# Side-chain preferences at an antibody interface with a nucleotidyl transferase domain

## The starting design

The starting design was an antibody Fv modelled against a polymerase nucleotidyl transferase domain-containing protein, its two variable domains straddling a largely helical surface.

Target sequence: MTKIEKIKTRLREQVSYLKKQYHIKTLGIFGSYVRGEETPNSDLDILVEFESEYHFGLLTFCRLENYLSDLLGVQVDLVMKDSLKPKIGEQILSEVIYL

Starting Fv: VH: EVQLQQSGAELVKPGASVKLSCTASGFDYDHYLLHWVKQRPEQGLEWIGRIDTGKGTTKYDPKFQGKATITADTSSNTAYLQLSSLTSEDTAVYYCARIMSDSYWGQGTTLTVSS VL: DIVLTQSQKFMSTSVGDRVSVTCKASQNIGIALAWYQQKPGQSPKALIYSASIRQSGVPDRFTGSGSGTDFTLTISNVQSEDLAEYFCQQAAGFPRTFGGGTKLEIK

Backbone model:
């Protein structure tokens, strides 16, 4: 099983728990791991969209990122969909694999 | 088949430094998050810090800043914990570990600091 | 720091019983909690991650529950080999922290 397939499997096992616990609307992976271009220096890029418009705290966001990093055993770079700049956002949305 | 093999027991004098090792085998990839944990009977388990073995970037519990230095050598799949200025408080069993869904713990290395 | 409190330091039980080990977090950690078993003279062994998901090879008599601040490890049909210390550990914040442990004794 490839590294990306293992990551997808582990995230899919968690997806209902994560959506319920963190009010997540959508969760996906993107970036070098999806393109098969990851290096030892690469982070795992995860795109998240929350159901609430509240920033329910930078602390909660950081804790979700830390948790996902330990869960998957690799450094995660958690990105809010709502924070994407238009040009970069188009690139990310064209490659994202939603879970 | 995945294993974390740690270096053998150490007996050292106060004021010295020691470097403990943890070698990973059976993984399909060359970078991961690796944690170091200290265990003493009366103080339980204490997280020292972690390293991204690919980037070499680290995070530490503030209590271990200046005491512990975590490094990794990707070519040998080995991580290291260096402890400096040893005192009797550093006498403990030290574990390397991966946590959460990919959880594996080394067998532990006993460090004894004796005057 | 996120403090994890295991209020029962010692528990005594008999083979076949059901026991519950509790862990309370000082802050909301969602489901970022793991349970470990440590038998005398051995390294910790993971039982549960993400509060309720069993590690591969762990018997289904071990169940984890809870979220937020209150978590429970339940051991149904206790066996003699379950003699161990049980720890919770959080993966929500830095530093990572552990509970103080609960020693389970079998009569």
């Amino acid at each position: 099983m490839t590294k990306i397939e293992k990551i997808k499997t582990r995230l899919r096992e968690q997806v209902s728990y994560l959506k319920k616990q963190y009010h997540i609307k959508t969760l996906g992976i993107f970036g070098s791991y999806v393109r098969g271009e990851e290096t030892p220096n690469s982070d795992l890029d995860i795109l998240v969209e929350f159901e609430s418009e509240y920033h329910f705290g930078l602390l909660t966001f950081c804790r979700l990122e830390n948790y996902l990093s330990d869960l998957l055993g690799v450094q995660v770079d958690l990105v809010m969909k709502d924070s994407l700049k238009p040009k970069i956002g188009e690139q990310i949305l064209s490659e994202v694999i939603y879970l | 088949e995945v294993q974390l093999q740690q270096s053998g027991a150490e007996l050292v004098k106060p004021g010295a430094s020691v470097k403990l090792s943890c070698t990973a085998s059976g993984f399909d990839y060359d970078h991961y998050l690796l944690h170091w944990v200290k265990q003493r009977p009366e103080q339980g388990l204490e997280w020292i810090g972690r390293i991204d073995t690919g980037k070499g970037t680290t995070k530490y519990d503030p209590k271990f800043q200046g005491k512990a230095t975590i490094t990794a050598d990707t070519s040998s799949n080995t991580a290291y914990l260096q402890l400096s200025s040893l005192t009797s408080e550093d006498t403990a069993v030290y574990y390397c570990a991966r946590i959460m869904s990919d959880s594996y713990w080394g067998q532990g290395t006993t460090l004894t600091v004796s005057s | 720091d996120i403090v994890l409190t295991q209020s029962q330091k010692f528990m005594s039980t008999s083979v076949g019983d059901r026991v519950s080990v509790t862990c309370k977090a000082s802050q909301n950690i969602g489901i970022a909690l793991a349970w470990y078993q440590q038998k005398p003279g051995q390294s910790p062994k993971a039982l549960i991650y993400s509060a309720s998901i069993r590690q591969s090879g762990v018997p289904d008599r071990f169940t984890g529950s809870g979220s937020g601040t209150d978590f429970t490890l339940t051991i149904s049909n206790v066996q003699s080999e379950d003699l161990a210390e049980y720890f919770c550990q959080q993966a929500a914040g830095f530093p990572r922290t552990f509970g103080g442990g609960t020693k389970l004794e079998i009569k």

Residues were numbered sequentially along each chain, without an antibody numbering scheme. All structures and effects described here came from computational prediction and assessment of the interface, not from measurement.

The heavy chain covered target Lys3, Arg10, the Pro40–Asp43 loop and the stretch from Ser69 to Gln75. The light chain lay against target Gln14, Tyr17, Gln21, Arg63 and Asn66, and both chains met target Tyr67, Asp70 and Leu71. Each mutant was compared with the parent, the best design up to that point.

## Around target Arg63, Tyr67 and Asp70

Light-chain A92G removed a CDR-L3 methyl group from a residue that rested on target Arg63 and made a backbone hydrogen bond to Asn66. Predicted target binding was enhanced, and the mutant became the parent. Gly92 only grazed Arg63, while heavy-chain Ser101 gained packing on target Leu71. Less bulk or a freer backbone may have let the Fv settle differently.

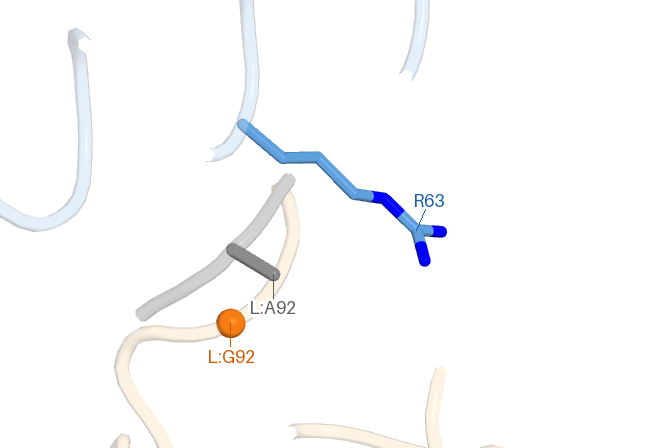
Light-chain A92G beside target Arg63, with the old side chain gray, the new one orange and target residues blue, as in all close-ups. These views use one predicted model apiece and draw its polar contacts as dashes; the text follows the consensus of the predictions, so the two can differ.

Heavy-chain I99P and light-chain A32G together altered residues that lay against target Asp70 and Tyr67, respectively. This mutant was predicted to bind more loosely than the parent. Pro99 still met Asp70, but Gly32 hardly reached Tyr67. Either the missing methyl group or proline's constraint on CDR-H3 could have been responsible.

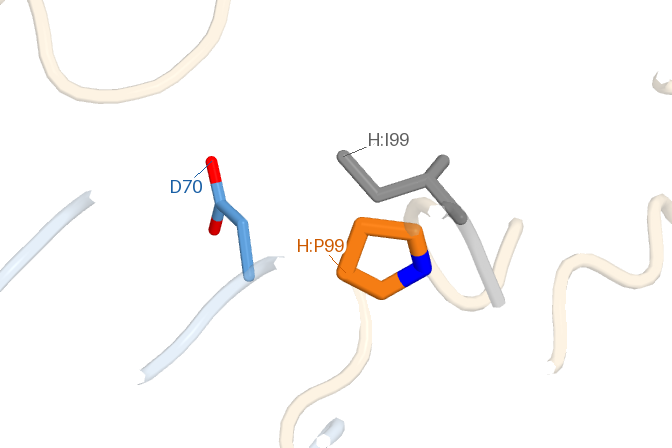
Heavy-chain I99P beside target Asp70.

Light-chain G92S added a small polar side chain where glycine had skimmed target Arg63. The computed verdict was worse. Ser92 only brushed Arg63 and Asn66, forming no hydrogen bond. Since alanine had also trailed glycine, the position appeared to favor having no side chain.

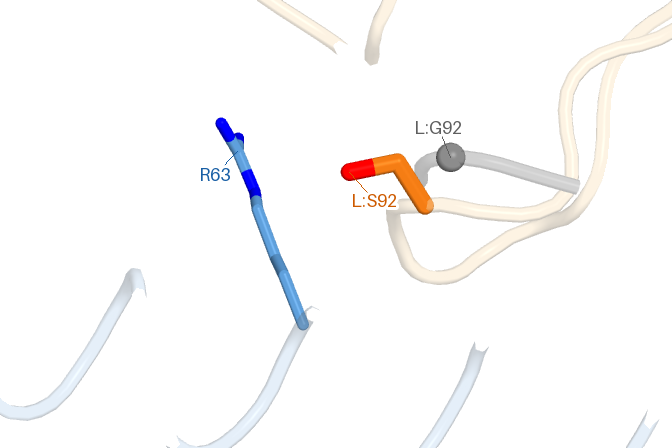
Light-chain G92S beside target Arg63.

Heavy-chain G54W and light-chain I31F introduced aromatic rings at a CDR-H2 glycine near target Pro40 and Asn41 and at a CDR-L1 isoleucine that packed and hydrogen-bonded through its backbone to target Tyr17. Much predicted affinity was lost, and the complex could not be modelled with confidence. Crowding was plausible at either site.

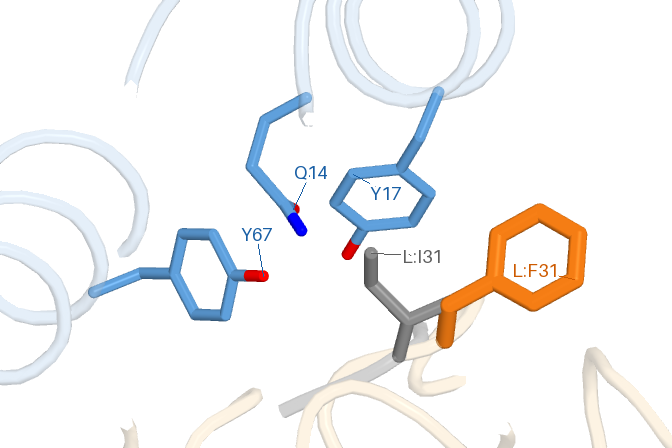
Light-chain I31F with target Gln14, Tyr17 and Tyr67.

Light-chain R96Q neutralized a CDR-L3 arginine that formed a salt bridge with target Asp70 and a hydrogen bond to the Asn66 backbone. With glutamine in place, predicted binding stayed about level, and the parent was retained. Gln96 hydrogen-bonded to Asp70, suggesting that a neutral donor could stand in for the charge.

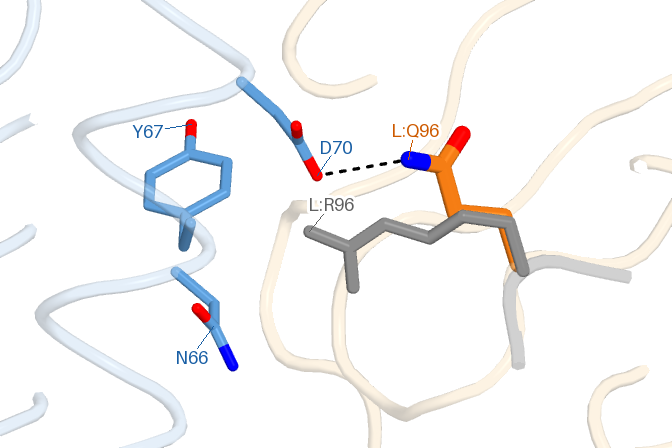
Light-chain R96Q with target Asn66, Tyr67 and Asp70.

## The target segment from Ser69 to Gln75

Heavy-chain L33I changed a CDR-H1 leucine that nestled against target Ser69, Gly73 and Val74 and shared a backbone hydrogen bond with Gly73. Predicted binding was greatly diminished, and no reliable arrangement of the complex emerged. As the two residues are isomers, shape was the likely cause: isoleucine branches next to the backbone, where it could obstruct the close approach to Gly73.

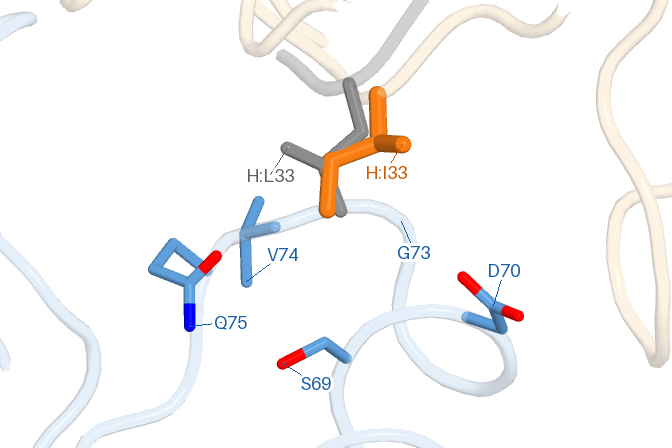
Heavy-chain L33I with target Ser69, Asp70, Gly73, Val74 and Gln75.

Heavy-chain I99N and light-chain F94Q put amides in place of hydrophobic side chains resting on target Asp70 and Asn66, respectively. The mutant was expected to bind more loosely. Asn99 moved to target Gly73, Gln94 scarcely met Asn66, and heavy-chain Met100 lost its packing on target Tyr67 and Leu71. Together, the substitutions may have unseated CDR-H3.

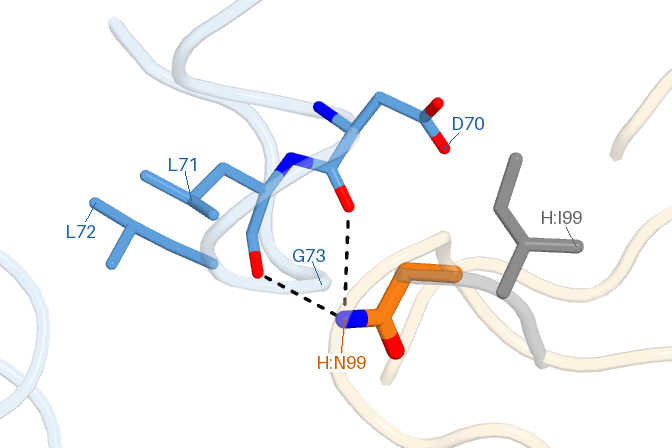
Heavy-chain I99N with target Asp70, Leu71, Leu72 and Gly73.

## CDR-L1 and the surface around target Tyr17

Light-chain I31N made the residue lying on target Tyr17 polar. The prediction was worse than for the parent. Asn31 kept the Tyr17 contacts and added hydrogen bonds to target Gln14 and Tyr67, so the contacts alone did not explain the decline. Stripping water from the amide may have cost more than those bonds returned.

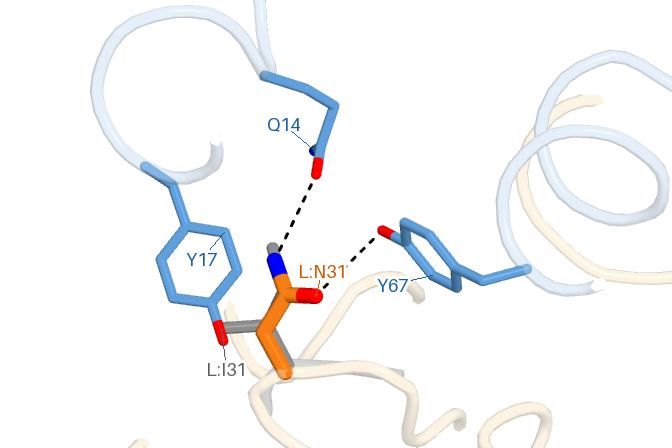
Light-chain I31N with target Gln14, Tyr17 and Tyr67.

Heavy-chain R50I was combined with light-chain I31L and G92A. Arg50 had formed a salt bridge with target Asp70, Ile31 had lain on Tyr17, and Gly92 had skimmed Arg63. Computed affinity dropped sharply, leaving no dependable model of the complex. Alanine at 92 had already proved less favorable, but its share could not be separated from the others.

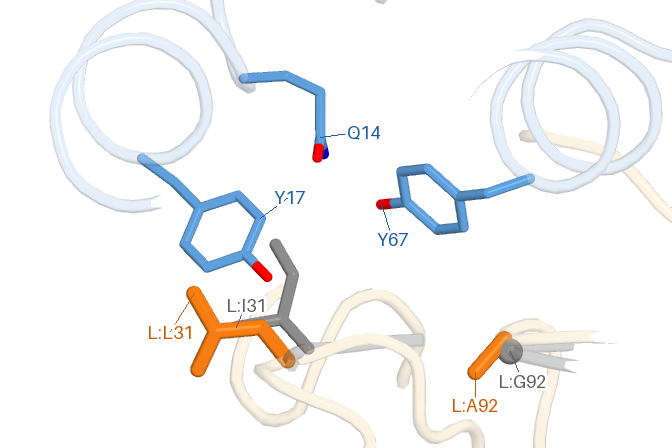
Light-chain I31L and G92A, laid onto the earlier design's pose, with target Gln14, Tyr17 and Tyr67.

Heavy-chain T58P accompanied light-chain G30F and S52R. Thr58 and Ser52 had no stable target contact, and Gly30 only grazed target Tyr17. With these in place, predicted binding rose substantially, and all three were carried forward. Phe30 packed against target Tyr22 and Thr60, and light-chain Ile31 gained target Gln21 and Tyr67, whereas Pro58 and Arg52 made no lasting contact. The added aromatic surface was the likeliest explanation, although it was not tested alone.

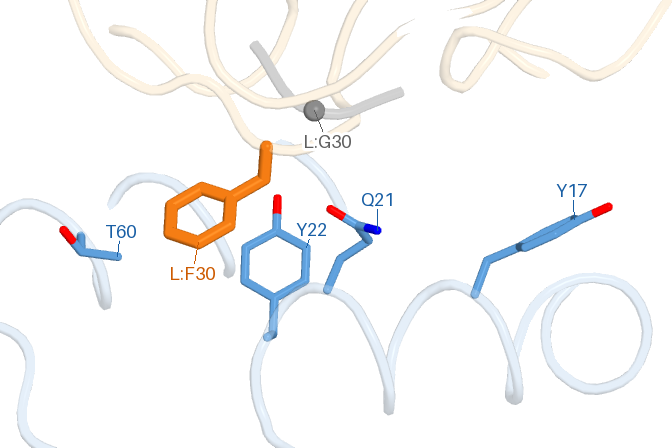
Light-chain G30F with target Tyr17, Gln21, Tyr22 and Thr60.

## The loops around target Lys3 and Arg10

Heavy-chain D102T and light-chain I53T replaced a CDR-H3 aspartate salt-bridged to target Arg10 and a CDR-L2 isoleucine resting on target Gln14. Modelled binding was enhanced, and this mutant became the parent. Thr102 packed on Arg10, and Thr53 hydrogen-bonded to Gln14. Heavy-chain Asp28 took over the Arg10 salt bridge, while Tyr29 gained a hydrogen bond to Arg10 and packing on target Ile7. Closer engagement of CDR-H1 may thus have outweighed the lost charge.

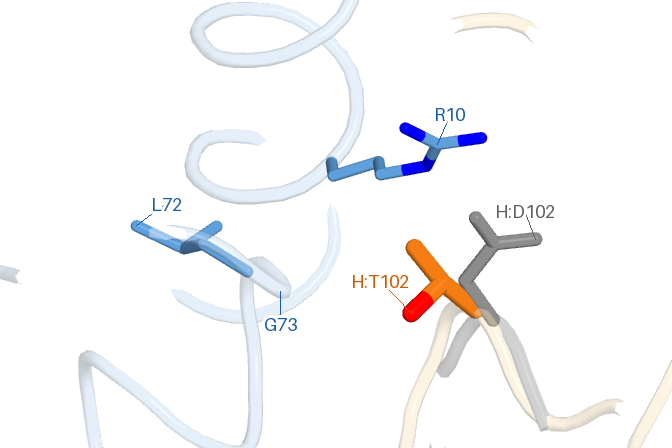
Heavy-chain D102T with target Arg10, Leu72 and Gly73.

Heavy-chain H31D and T102S were made with light-chain F30G. His31 had lain on target Pro40 and bonded through its backbone to Lys3, Thr102 had met Arg10, and Phe30 had covered Tyr22 and Thr60. The mutant was predicted to bind far more loosely. Ser102 hydrogen-bonded to Arg10, but Asp31 shifted to Gly73, Gly30 made only glancing contacts, and heavy-chain Asp28 lost its salt bridge. Both flanks of the interface appeared to have suffered.

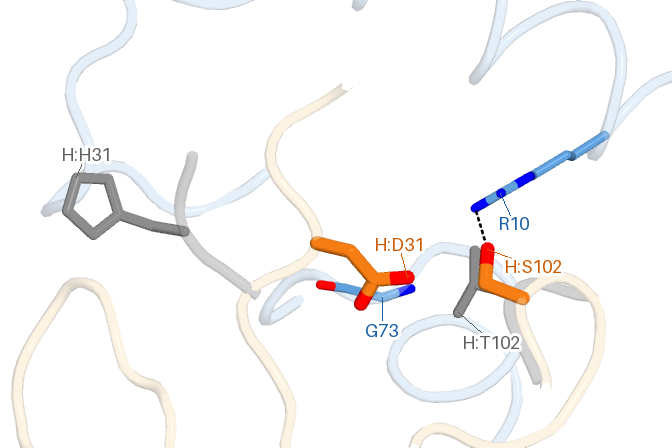
Heavy-chain H31D and T102S with target Arg10 and Gly73, the old binder laid onto the new pose.

Heavy-chain T102I and light-chain G93Q enlarged the threonine against target Arg10 and a glycine at the edge of target Arg63. The computed result was far worse. Ile102 still packed on Arg10 and Gln93 hydrogen-bonded to Arg63, but heavy-chain Ser101 lost its backbone pairing with target Leu71. Added bulk at either site may have displaced CDR-H3.

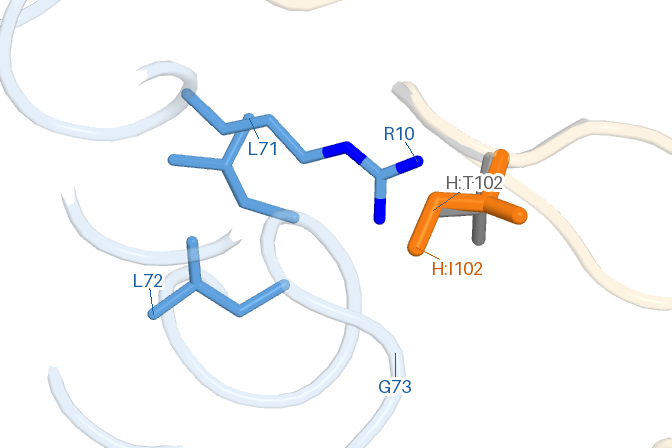
Heavy-chain T102I with target Arg10, Leu71, Leu72 and Gly73.

Heavy-chain D28L and S101T were joined by light-chain G93A. Asp28 had touched target Lys6 and paired with Arg10, Ser101 had packed on Arg10 and hydrogen-bonded to the Leu71 backbone, and Gly93 had grazed Arg63. A large amount of predicted affinity was lost. Ala93 packed on Arg63, but Leu28 had no stable contact, Thr101 made only a backbone bond to Arg10, and heavy-chain Tyr29 lost Lys3, Ile7 and Arg10. Disruption of this polar network was the probable cause.

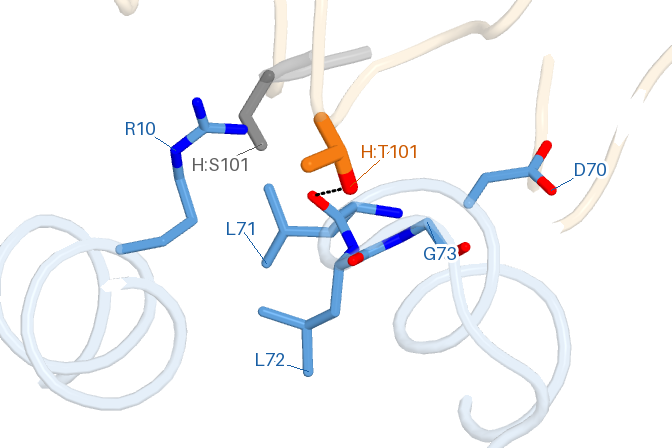
Heavy-chain S101T with target Arg10, Asp70, Leu71, Leu72 and Gly73.

Heavy-chain Y29Q, D30W and Y32T remodelled CDR-H1. Tyr29 had packed among target Lys3, Ile7, Gly73 and Val74, hydrogen-bonding to Arg10 and the Leu72 backbone. Asp30 had paired with Lys3, and Tyr32 had brushed Gly73. With these substitutions, predicted binding fell. Gln29 disengaged, Trp30 took over Lys3, Ile7 and Val74, and Thr32 formed a backbone bond with Gly73. Tryptophan seemed to replace much of the tyrosine's packing without its hydrogen bonds.

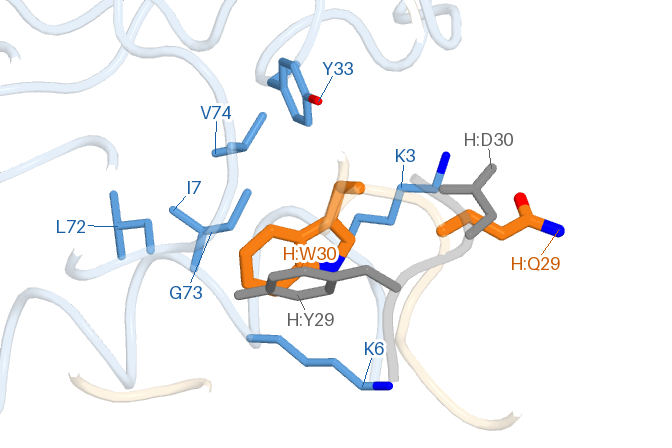
Heavy-chain Y29Q and D30W with target Lys3, Lys6, Ile7, Tyr33, Leu72, Gly73 and Val74.

Heavy-chain T102G was combined with light-chain F30M and G92A. Thr102 had rested on target Arg10 and Phe30 on Tyr22 and Thr60, while the Gly92 backbone in this parent bonded to Asn66 and Asp70. Predicted binding was diminished. Gly102 left Arg10, Met30 kept only Tyr22, and Ala92 gained Arg63 but lost the Asp70 bond. Any of these losses could have contributed.

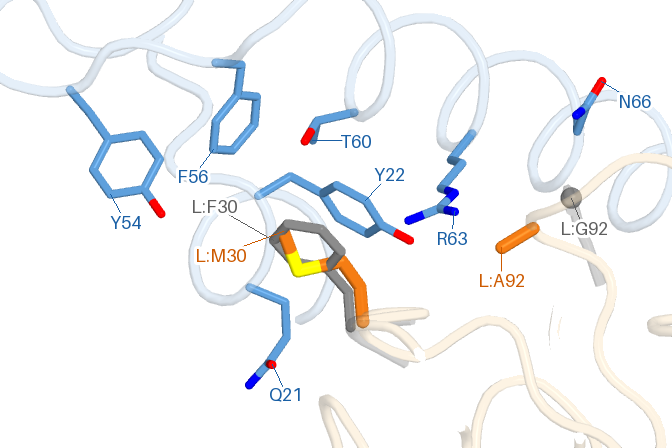
Light-chain F30M and G92A with target Gln21, Tyr22, Tyr54, Phe56, Thr60, Arg63 and Asn66.

Heavy-chain H31L and light-chain G92E replaced the histidine by target Lys3 and Pro40 and the glycine bonded to Asn66 and Asp70. The mutant was expected to bind much more loosely. Leu31 moved to Gly73, as aspartate had, and heavy-chain Tyr29 lost Arg10, Gly73 and Val74. Glu92 lay against Arg63 without a salt bridge or the glycine's backbone bonds. CDR-H1 had apparently shifted, although neither substitution could be singled out.

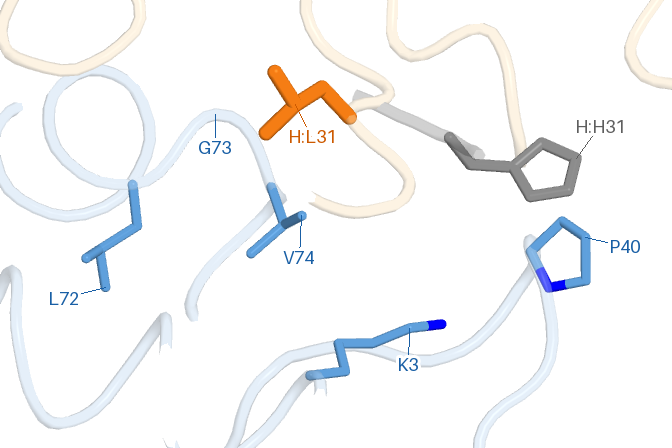
Heavy-chain H31L with target Lys3, Pro40, Leu72, Gly73 and Val74.

## What the target wanted from a binder

The best design carried heavy-chain T58P and D102T with light-chain G30F, S52R, I53T and A92G. It was predicted to bind far better than the starting Fv, with a confidently modelled interface in which light-chain Arg52 also packed on target Tyr17.

Final Fv: VH: EVQLQQSGAELVKPGASVKLSCTASGFDYDHYLLHWVKQRPEQGLEWIGRIDTGKGTPKYDPKFQGKATITADTSSNTAYLQLSSLTSEDTAVYYCARIMSTSYWGQGTTLTVSS VL: DIVLTQSQKFMSTSVGDRVSVTCKASQNIFIALAWYQQKPGQSPKALIYSARTRQSGVPDRFTGSGSGTDFTLTISNVQSEDLAEYFCQQAGGFPRTFGGGTKLEIK

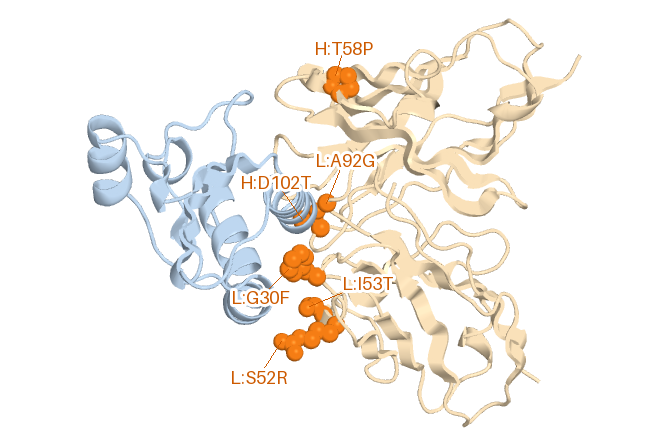
The whole final complex, with the target pale blue, the binder pale orange and side chains that differ from the start as orange spheres.

Single substitutions gave the clearest guidance. The predictions favored glycine at light-chain 92 beside target Asn66 and Asp70, leucine at heavy-chain 33 against target Gly73, and hydrophobic isoleucine over asparagine at light-chain 31 by target Tyr17. Light-chain 96 accepted either arginine or glutamine as a partner for target Asp70.

Combined substitutions suggested further preferences, with less certainty. The predictions favored an aromatic ring at light-chain 30 over target Tyr22 and Thr60, and threonine at light-chain 53 facing target Gln14. They also favored heavy-chain Asp28, Tyr29, Ser101 and Thr102 around target Arg10, with His31 by target Pro40 and hydrophobic Ile99 and Met100 across target Tyr67, Asp70 and Leu71.

The changes to avoid, by these predictions, were side chains at light-chain 92, branching near the backbone at heavy-chain 33 and, more tentatively, bulk at light-chain 93 or disturbance of the heavy-chain network around target Arg10. New hydrogen bonds alone were no assurance of better predicted binding.